A binder for this site on the bacterial Transposase IS110-like N-terminal domain-containing protein has to cover exposed hydrophobic side chains while accommodating the charged residues and backbone polar groups around them. The binder here is an antibody Fv, numbered sequentially along each chain. All structures and binding outcomes are predictions, with no affinity measurements behind them.

Target: MTTYAGIDLHSNNIFLGIIDSENKRLFSQRLANKLNVIKEALRPFKQALSGIAVESTFNWYWLVDGLQDAGYKMHLANPSAIKQYEGIKHRDDRSDAFWLTQMLMLGILPEG

Starting Fv: VH: QITLKESGPTLVKPTQTLTLTCSFSGFSVSEKGVIVGWIRQPPGKALEWLALIASNDNKMHTTSLKTRLTISKDTSKNQVVLTMTNMDPVDTATYYCARHEMWTKTSYSAIGIWGQGTTVTVSS VL: ELVLTQPPSVSAAPGQKVTISCSGSSSDFEYLLVSWYQQLPGTAPKLLIYDNNKRPSGIPDRFSGSKSGTSATLGITGLQTGDEADYYCGTLDDDTFHWVFGGGTELTVL

Co-folded model of the target and the binder:
Amino acid sequence: MTTYAGIDLHSNNIFLGIIDSENKRLFSQRLANKLNVIKEALRPFKQALSGIAVESTFNWYWLVDGLQDAGYKMHLANPSAIKQYEGIKHRDDRSDAFWLTQMLMLGILPEG
Amino acid sequence: QITLKESGPTLVKPTQTLTLTCSFSGFSVSEKGVIVGWIRQPPGKALEWLALIASNDNKMHTTSLKTRLTISKDTSKNQVVLTMTNMDPVDTATYYCARHEMWTKTSYSAIGIWGQGTTVTVSS
Amino acid sequence: ELVLTQPPSVSAAPGQKVTISCSGSSSDFEYLLVSWYQQLPGTAPKLLIYDNNKRPSGIPDRFSGSKSGTSATLGITGLQTGDEADYYCGTLDDDTFHWVFGGGTELTVL
Repeated sequence: MTTYAGIDLHSNNIFLGIIDSENKRLFSQRLANKLNVIKEALRPFKQALSGIAVESTFNWYWLVDGLQDAGYKMHLANPSAIKQYEGIKHRDDRSDAFWLTQMLMLGILPEG
Repeated sequence: QITLKESGPTLVKPTQTLTLTCSFSGFSVSEKGVIVGWIRQPPGKALEWLALIASNDNKMHTTSLKTRLTISKDTSKNQVVLTMTNMDPVDTATYYCARHEMWTKTSYSAIGIWGQGTTVTVSS
Repeated sequence: ELVLTQPPSVSAAPGQKVTISCSGSSSDFEYLLVSWYQQLPGTAPKLLIYDNNKRPSGIPDRFSGSKSGTSATLGITGLQTGDEADYYCGTLDDDTFHWVFGGGTELTVL
């Protein structure tokens, strides 16, 4: 079954979420912000993985370039096009990762 | 002006398969970011969300009815089709198709534009 | 499974103010965006409020929305007999990415 990944990127770690085409959560874990750690976590999913969403934040190029070189299809979300909430902007890193992933799965992720 | 309109049978016998069609004007089901879904309302009861389909053909279905529902699109006719198998009298309802609004400055996570609905009665 | 609870009915006189509550069964509801729908007798639902407190074009400002914690509120001031309708809250559950509606509230203008 086709799968989709999303990464919530921070300066010292990331949160990786993976879902299938029916929105079942297949992976949900905080990882070190090191390319080799992230690639190893992705490896079991690589064959069925249709894409990986990442919200652009400070210093994201190493992750996107590194995963593209490893053969992953990368989607860079435009944070200025993401809707704003009245009140709390987001819940936590896990929720942010899966929100990106679900938007990618439905083809509604604002890229750019 | 964006509009949606449901069509299909008004009477279905138990065990039969229901097929409903949603036709649109003012947008294409193939446009990036378009999501169309179905909601039903039994007489005198609350709204129940059923399913959605995105322009990339990815789909979601309410868990309780997933095995009975199929949602698809026909891009050549600019239509979305809902099929529900093994109909039962409890499935008697008004069925709405609706555009799910996301990715706009004025709308996000809302069911923004609704069709007028079509009433389906399931009876012998 | 997220459940949204609304009072079954509310009433008030013409010209008065009424509020309709929508309570989420889970603390996760605190972080979700709420939309409100008006369903006039014999008609399809119509979007009234989105993103907790925003009005689409054409909705008068006497309709308002707010959200605090696990509760959302639709407010209607200057009640008119044309406001008699069923009102539903709804949200997109970000765990399932499924839509969930409240049970609806029947507004009577007396």

Initially, the heavy chain covers target Met105, Leu106 and Ile108, while light-chain aspartates pair with target Arg25 and Arg91. Each mutant is compared with the parent, the best design so far, and its mutations are kept only if it ranks better.

The first mutant combines heavy N56E and light D94E. Heavy Asn56 hydrogen-bonds to the target Met105 backbone; light Asp94 forms a salt bridge with target Arg91 and a backbone hydrogen bond to target Gln102. Predicted binding is sharply reduced, and no reliable pose emerges. Longer side chains may disrupt closely spaced polar contacts, but neither mutation can be singled out.

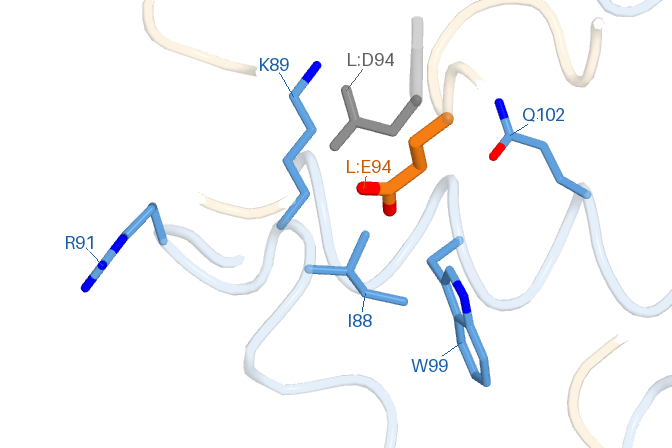
Light D94E near target Ile88, Lys89, Arg91, Trp99 and Gln102, with the old side chain gray, the new one orange and target residues blue. Only one of the repeated predictions is pictured each time, with dashes for its possible hydrogen bonds; the text goes by what most predictions agree on, which may be fewer bonds.

Heavy N56I alters the same asparagine, alongside light N53D at a residue that grazes target Glu86. This mutant ranks far worse and cannot be placed with confidence. Like glutamate, isoleucine cannot donate a side-chain hydrogen bond, suggesting that the heavy Asn56 amide matters, although neither substitution is tested alone.

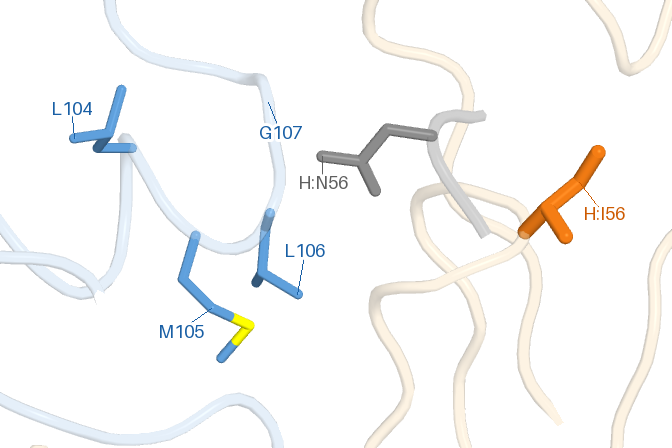
Heavy N56I, laid onto the parent's pose, beside target Leu104, Met105, Leu106 and Gly107.

Next come heavy G33K and light Y31M. Heavy Gly33 brushes target Gly107 and Ile108, and light Tyr31 rests against target Arg91. Predicted binding is essentially unchanged. The lysine lies against target Ile108, while methionine keeps the arginine contact, so a flexible nonpolar chain can apparently stand in for the ring.

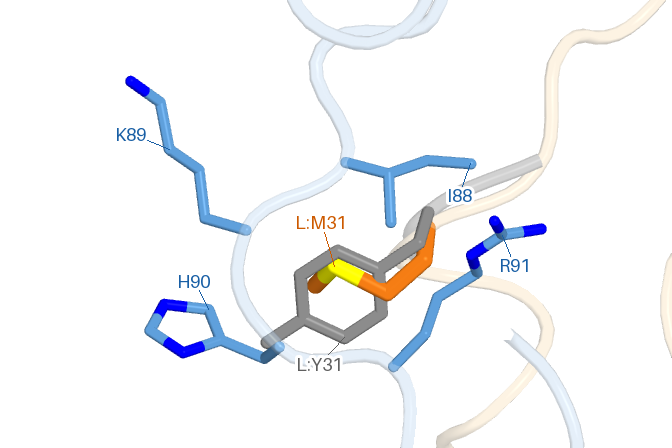
Light Y31M near target Ile88, Lys89, His90 and Arg91, with the parent laid onto the mutant's pose.

Heavy M60P and Y108L replace a methionine nestled against target Asn23, Met105 and Leu106 and a tyrosine skimming target Lys83. The pair ranks worse. In a shifted pose, the leucine meets target Ile108 and the heavy Thr106 backbone bonds to target Trp99, but proline scarcely reaches target Leu106. The lost methionine packing plausibly outweighs these gains.

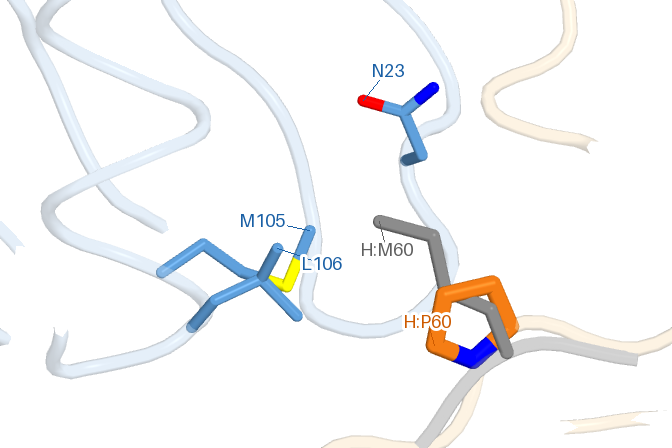
Heavy M60P beside target Asn23, Met105 and Leu106.

Heavy G33E and light N53H change two marginal contacts, the glycine's with target Gly107 and Ile108 and the asparagine's with target Glu86. The ranking holds about level. Glutamate only grazes target Ile108, as histidine does target Glu86, consistent with tolerant positions on the rim.

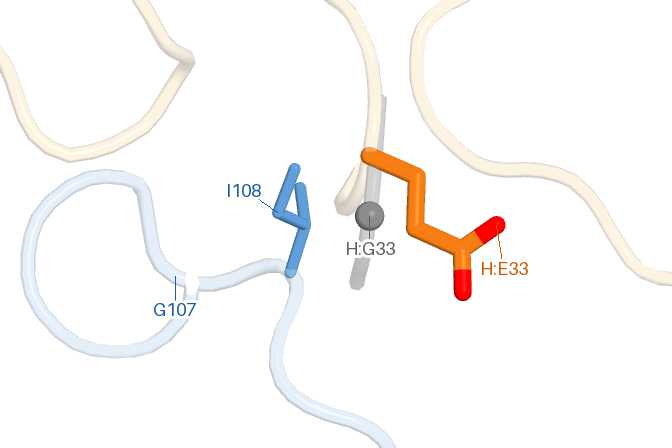
Heavy G33E next to target Gly107 and Ile108.

Heavy N56I returns with heavy W103R, replacing both the amide bonded to target Met105 and a tryptophan lying on target Met103 and Ile108. Predicted binding falls steeply, with no dependable pose to inspect. Arginine may suit this nonpolar patch poorly, but losing the asparagine could be explanation enough.

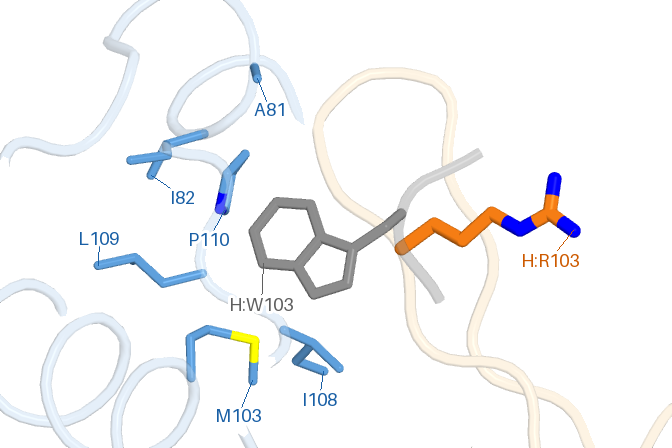
Heavy W103R among target Ala81, Ile82, Met103, Ile108, Leu109 and Pro110.

Heavy L52V shortens a leucine just touching target Leu106, and heavy T104G removes a side chain with no persistent target contact. The mutant ranks better and becomes the parent. Neither new residue steadily engages the target, though light Asp95 gains a salt bridge with target Arg91. Local contacts do not explain the result; glycine might let CDR-H3 settle differently.

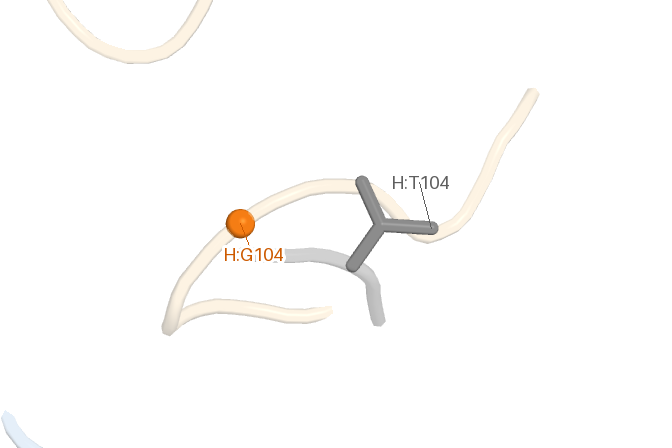
Heavy T104G, with no target residue near enough to draw.

Light D93E lengthens an aspartate that has no regular target partner, while light F97Y adds a hydroxyl to the ring seated against target Trp99, Gln102 and Leu106. A large reduction in predicted binding follows. The pose moves, the ring leaves target Trp99, and heavy Lys59 loses its backbone hydrogen bond with target Ser21. Despite some new contacts elsewhere, the hydroxyl may be hard to accommodate in this largely nonpolar spot.

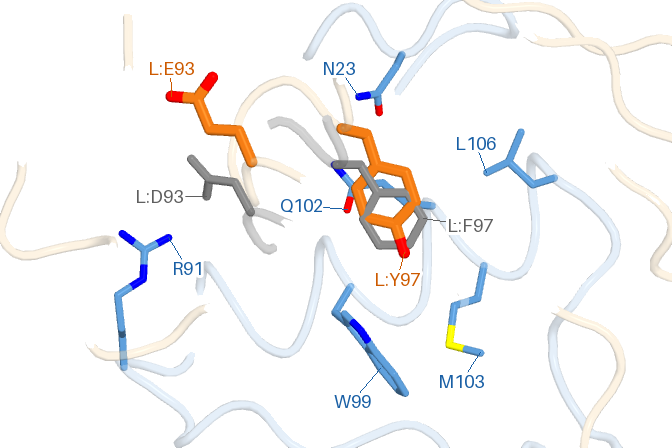
Light F97Y and D93E with target Asn23, Arg91, Trp99, Gln102, Met103 and Leu106.

Heavy S107F replaces a serine lacking steady target contact, and light D51E extends an aspartate at the edge of target Tyr85. Predicted binding stays about the same. The phenylalanine hydrogen-bonds to target Tyr85 through its backbone, the glutamate brushes target Gln84, and light Tyr31 loses contact with target Lys89. These peripheral changes may cancel.

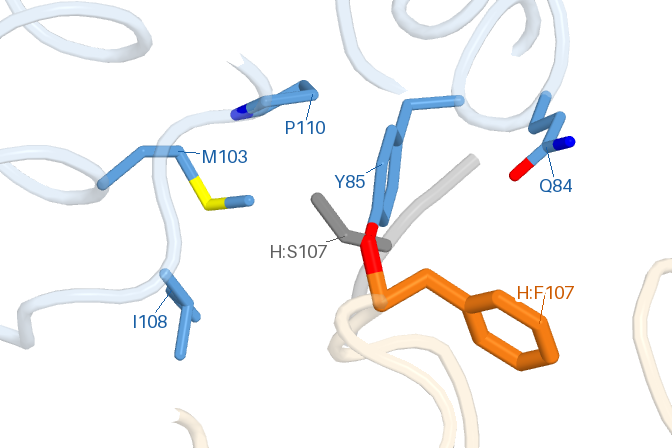
Heavy S107F near target Gln84, Tyr85, Met103, Ile108 and Pro110.

Heavy K59E and light Y31D each introduce an acid. Heavy Lys59 pairs backbone to backbone with target Ser21 and leans on target Glu22; light Tyr31 in this parent spans target Ile88 through Arg91. The mutant ranks far worse. The pose shifts, the glutamate only grazes target Ser21, the aspartate disengages, and light Asp94 loses its bridge to target Arg91. Repulsion from target Glu22 and lost tyrosine packing could both contribute.

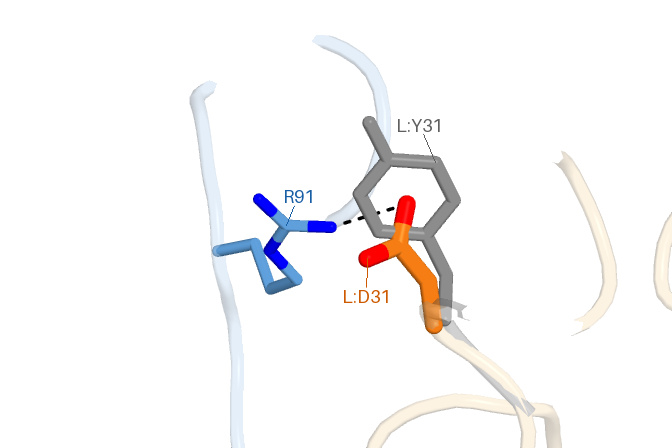
Light Y31D and target Arg91, with the parent laid onto the mutant's pose.

Heavy G33Q and A54V enlarge the glycine bordering target Gly107 and Ile108 and the alanine against target Leu106. Predicted binding is greatly reduced. Glutamine contacts target Ile108 and valine still meets target Leu106, but heavy Ile35 loses that leucine and heavy Lys59 releases target Ser21 and Glu22. Since heavy position 33 tolerates lysine and glutamate, crowding by the branched valine is the likelier cause.

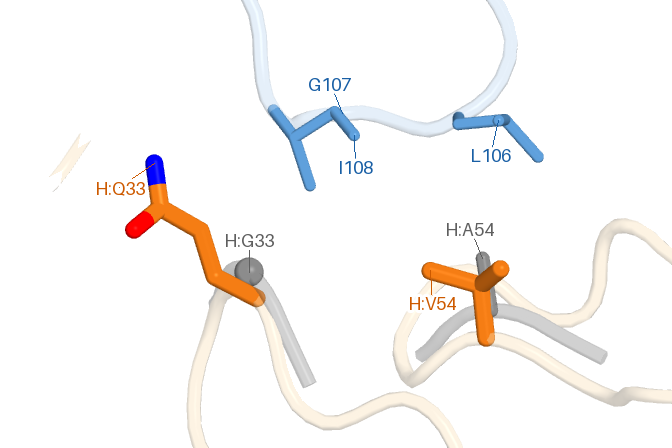
Heavy G33Q and A54V beside target Leu106, Gly107 and Ile108.

Heavy N58L is paired with light D51Y. Heavy Asn58 fits against target Tyr4, Ser21 and Met105, hydrogen-bonding to the tyrosine and the methionine backbone, whereas light Asp51 skims target Tyr85. This combination ranks far below the parent. Leucine contacts target Met105 and Leu106 without either bond, heavy Lys59 again detaches, and the new tyrosine hardly reaches target Gln84. Nonpolar packing probably cannot replace the amide's directional bonds.

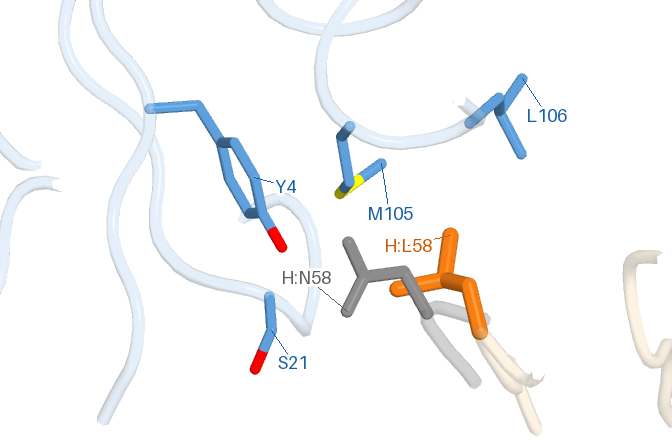
Heavy N58L among target Tyr4, Ser21, Met105 and Leu106.

Heavy M60I changes the methionine against target Asn23, Met105 and Leu106, and heavy K105L replaces a lysine with no stable target contact. Predicted binding is improved, and both mutations carry forward. Unlike proline, isoleucine preserves the methionine's contacts. The leucine rests on target Ile108 and hydrogen-bonds to it backbone to backbone, a plausible source of the gain, though the mutations are not separated.

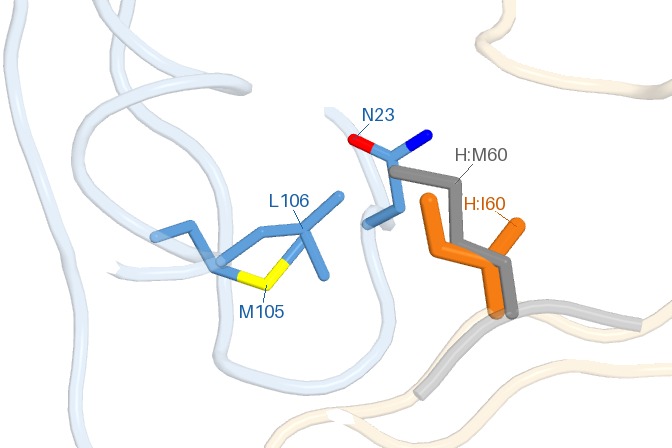
Heavy M60I against target Asn23, Met105 and Leu106.

Heavy V52L restores leucine where valine makes no lasting contact, and heavy W103G removes a ring now lying on target Tyr85 and Trp99. The mutant ranks better and replaces the parent. Leucine brushes target Leu106, and glycine lightly touches target Tyr85, Met103 and Ile108. Meanwhile, heavy Met102 settles onto target Leu106 and the light Asp94 backbone bonds to target Gln102. Removing bulk without adding arginine's charge may help the loop seat, though the leucine could also contribute.

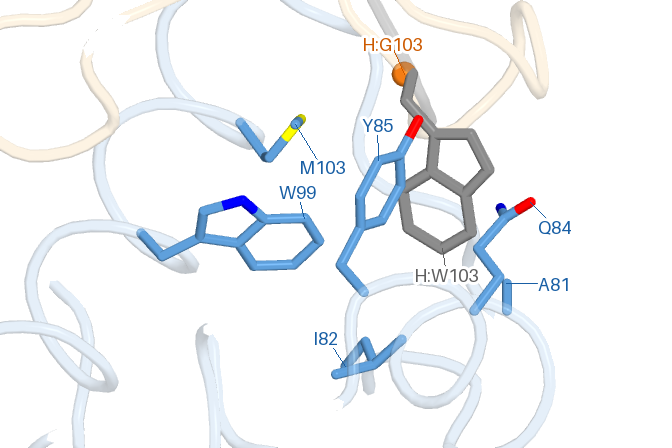
Heavy W103G near target Ala81, Ile82, Gln84, Tyr85, Trp99 and Met103.

Heavy Y108H changes a tyrosine now grazing target Tyr85, and light F97W enlarges the ring held against target Trp99, Gln102, Met103 and Leu106. Predicted binding is reduced. Histidine makes no steady contact, while tryptophan hydrogen-bonds to target Gln102 and trades target Trp99 for Ile108. Heavy Leu105 loses its hold on that isoleucine, suggesting that the larger ring disturbs neighboring interactions.

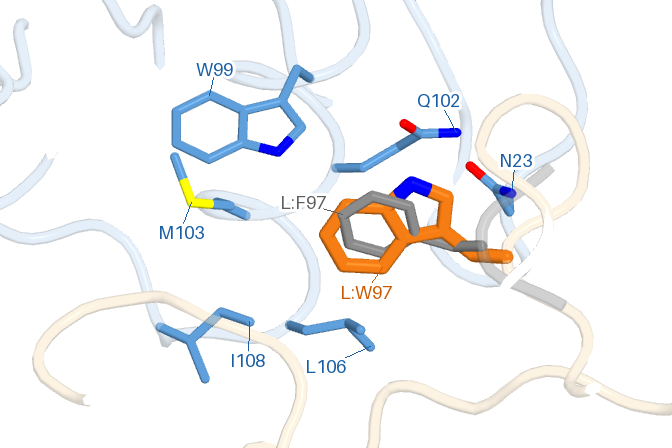
Light F97W among target Asn23, Trp99, Gln102, Met103, Leu106 and Ile108.

The best design overall carries heavy M60I, W103G, T104G and K105L, with the light chain unaltered. It ranks far better than the start, and its interface is confidently predicted.

Final Fv: VH: QITLKESGPTLVKPTQTLTLTCSFSGFSVSEKGVIVGWIRQPPGKALEWLALIASNDNKIHTTSLKTRLTISKDTSKNQVVLTMTNMDPVDTATYYCARHEMGGLTSYSAIGIWGQGTTVTVSS VL: ELVLTQPPSVSAAPGQKVTISCSGSSSDFEYLLVSWYQQLPGTAPKLLIYDNNKRPSGIPDRFSGSKSGTSATLGITGLQTGDEADYYCGTLDDDTFHWVFGGGTELTVL

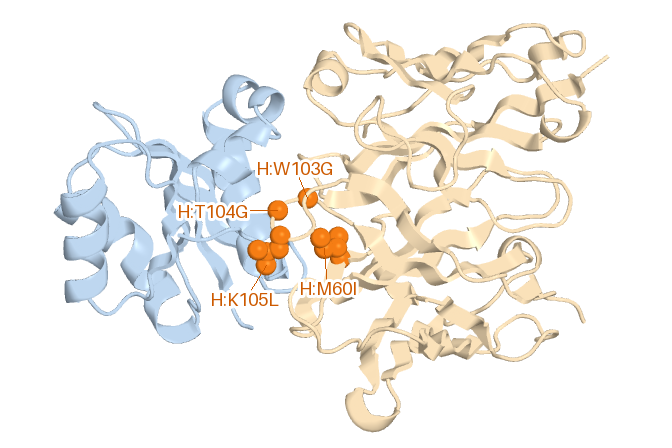
The final complex, with the target pale blue, the binder pale orange and side chains that differ from the start as orange spheres.

The predictions favor closely fitted nonpolar cover for target Leu106 and its neighbors: heavy Ile35 and Met102, a small alanine at heavy 54, isoleucine or methionine at heavy 60, and phenylalanine at light 97. Heavy Leu105 extends this cover over target Ile108 and Pro110, following glycines at heavy 103 and 104. Polar anchoring calls for the amides of heavy Asn56 and Asn58 at the target Met105 backbone, and heavy Lys59 alongside target Ser21 and Glu22. Light Asp28 and Asp94 complement target Arg91, light Asp95 pairs with target Arg25 and Arg94, and light 31 needs a side chain able to lie along target Arg91.

Although every mutation is tested in a pair, the predictions argue against replacing either anchoring asparagine, enlarging heavy Ala54, light Asp94 or light Phe97, placing proline at heavy 60, or introducing acids at heavy 59 or light 31.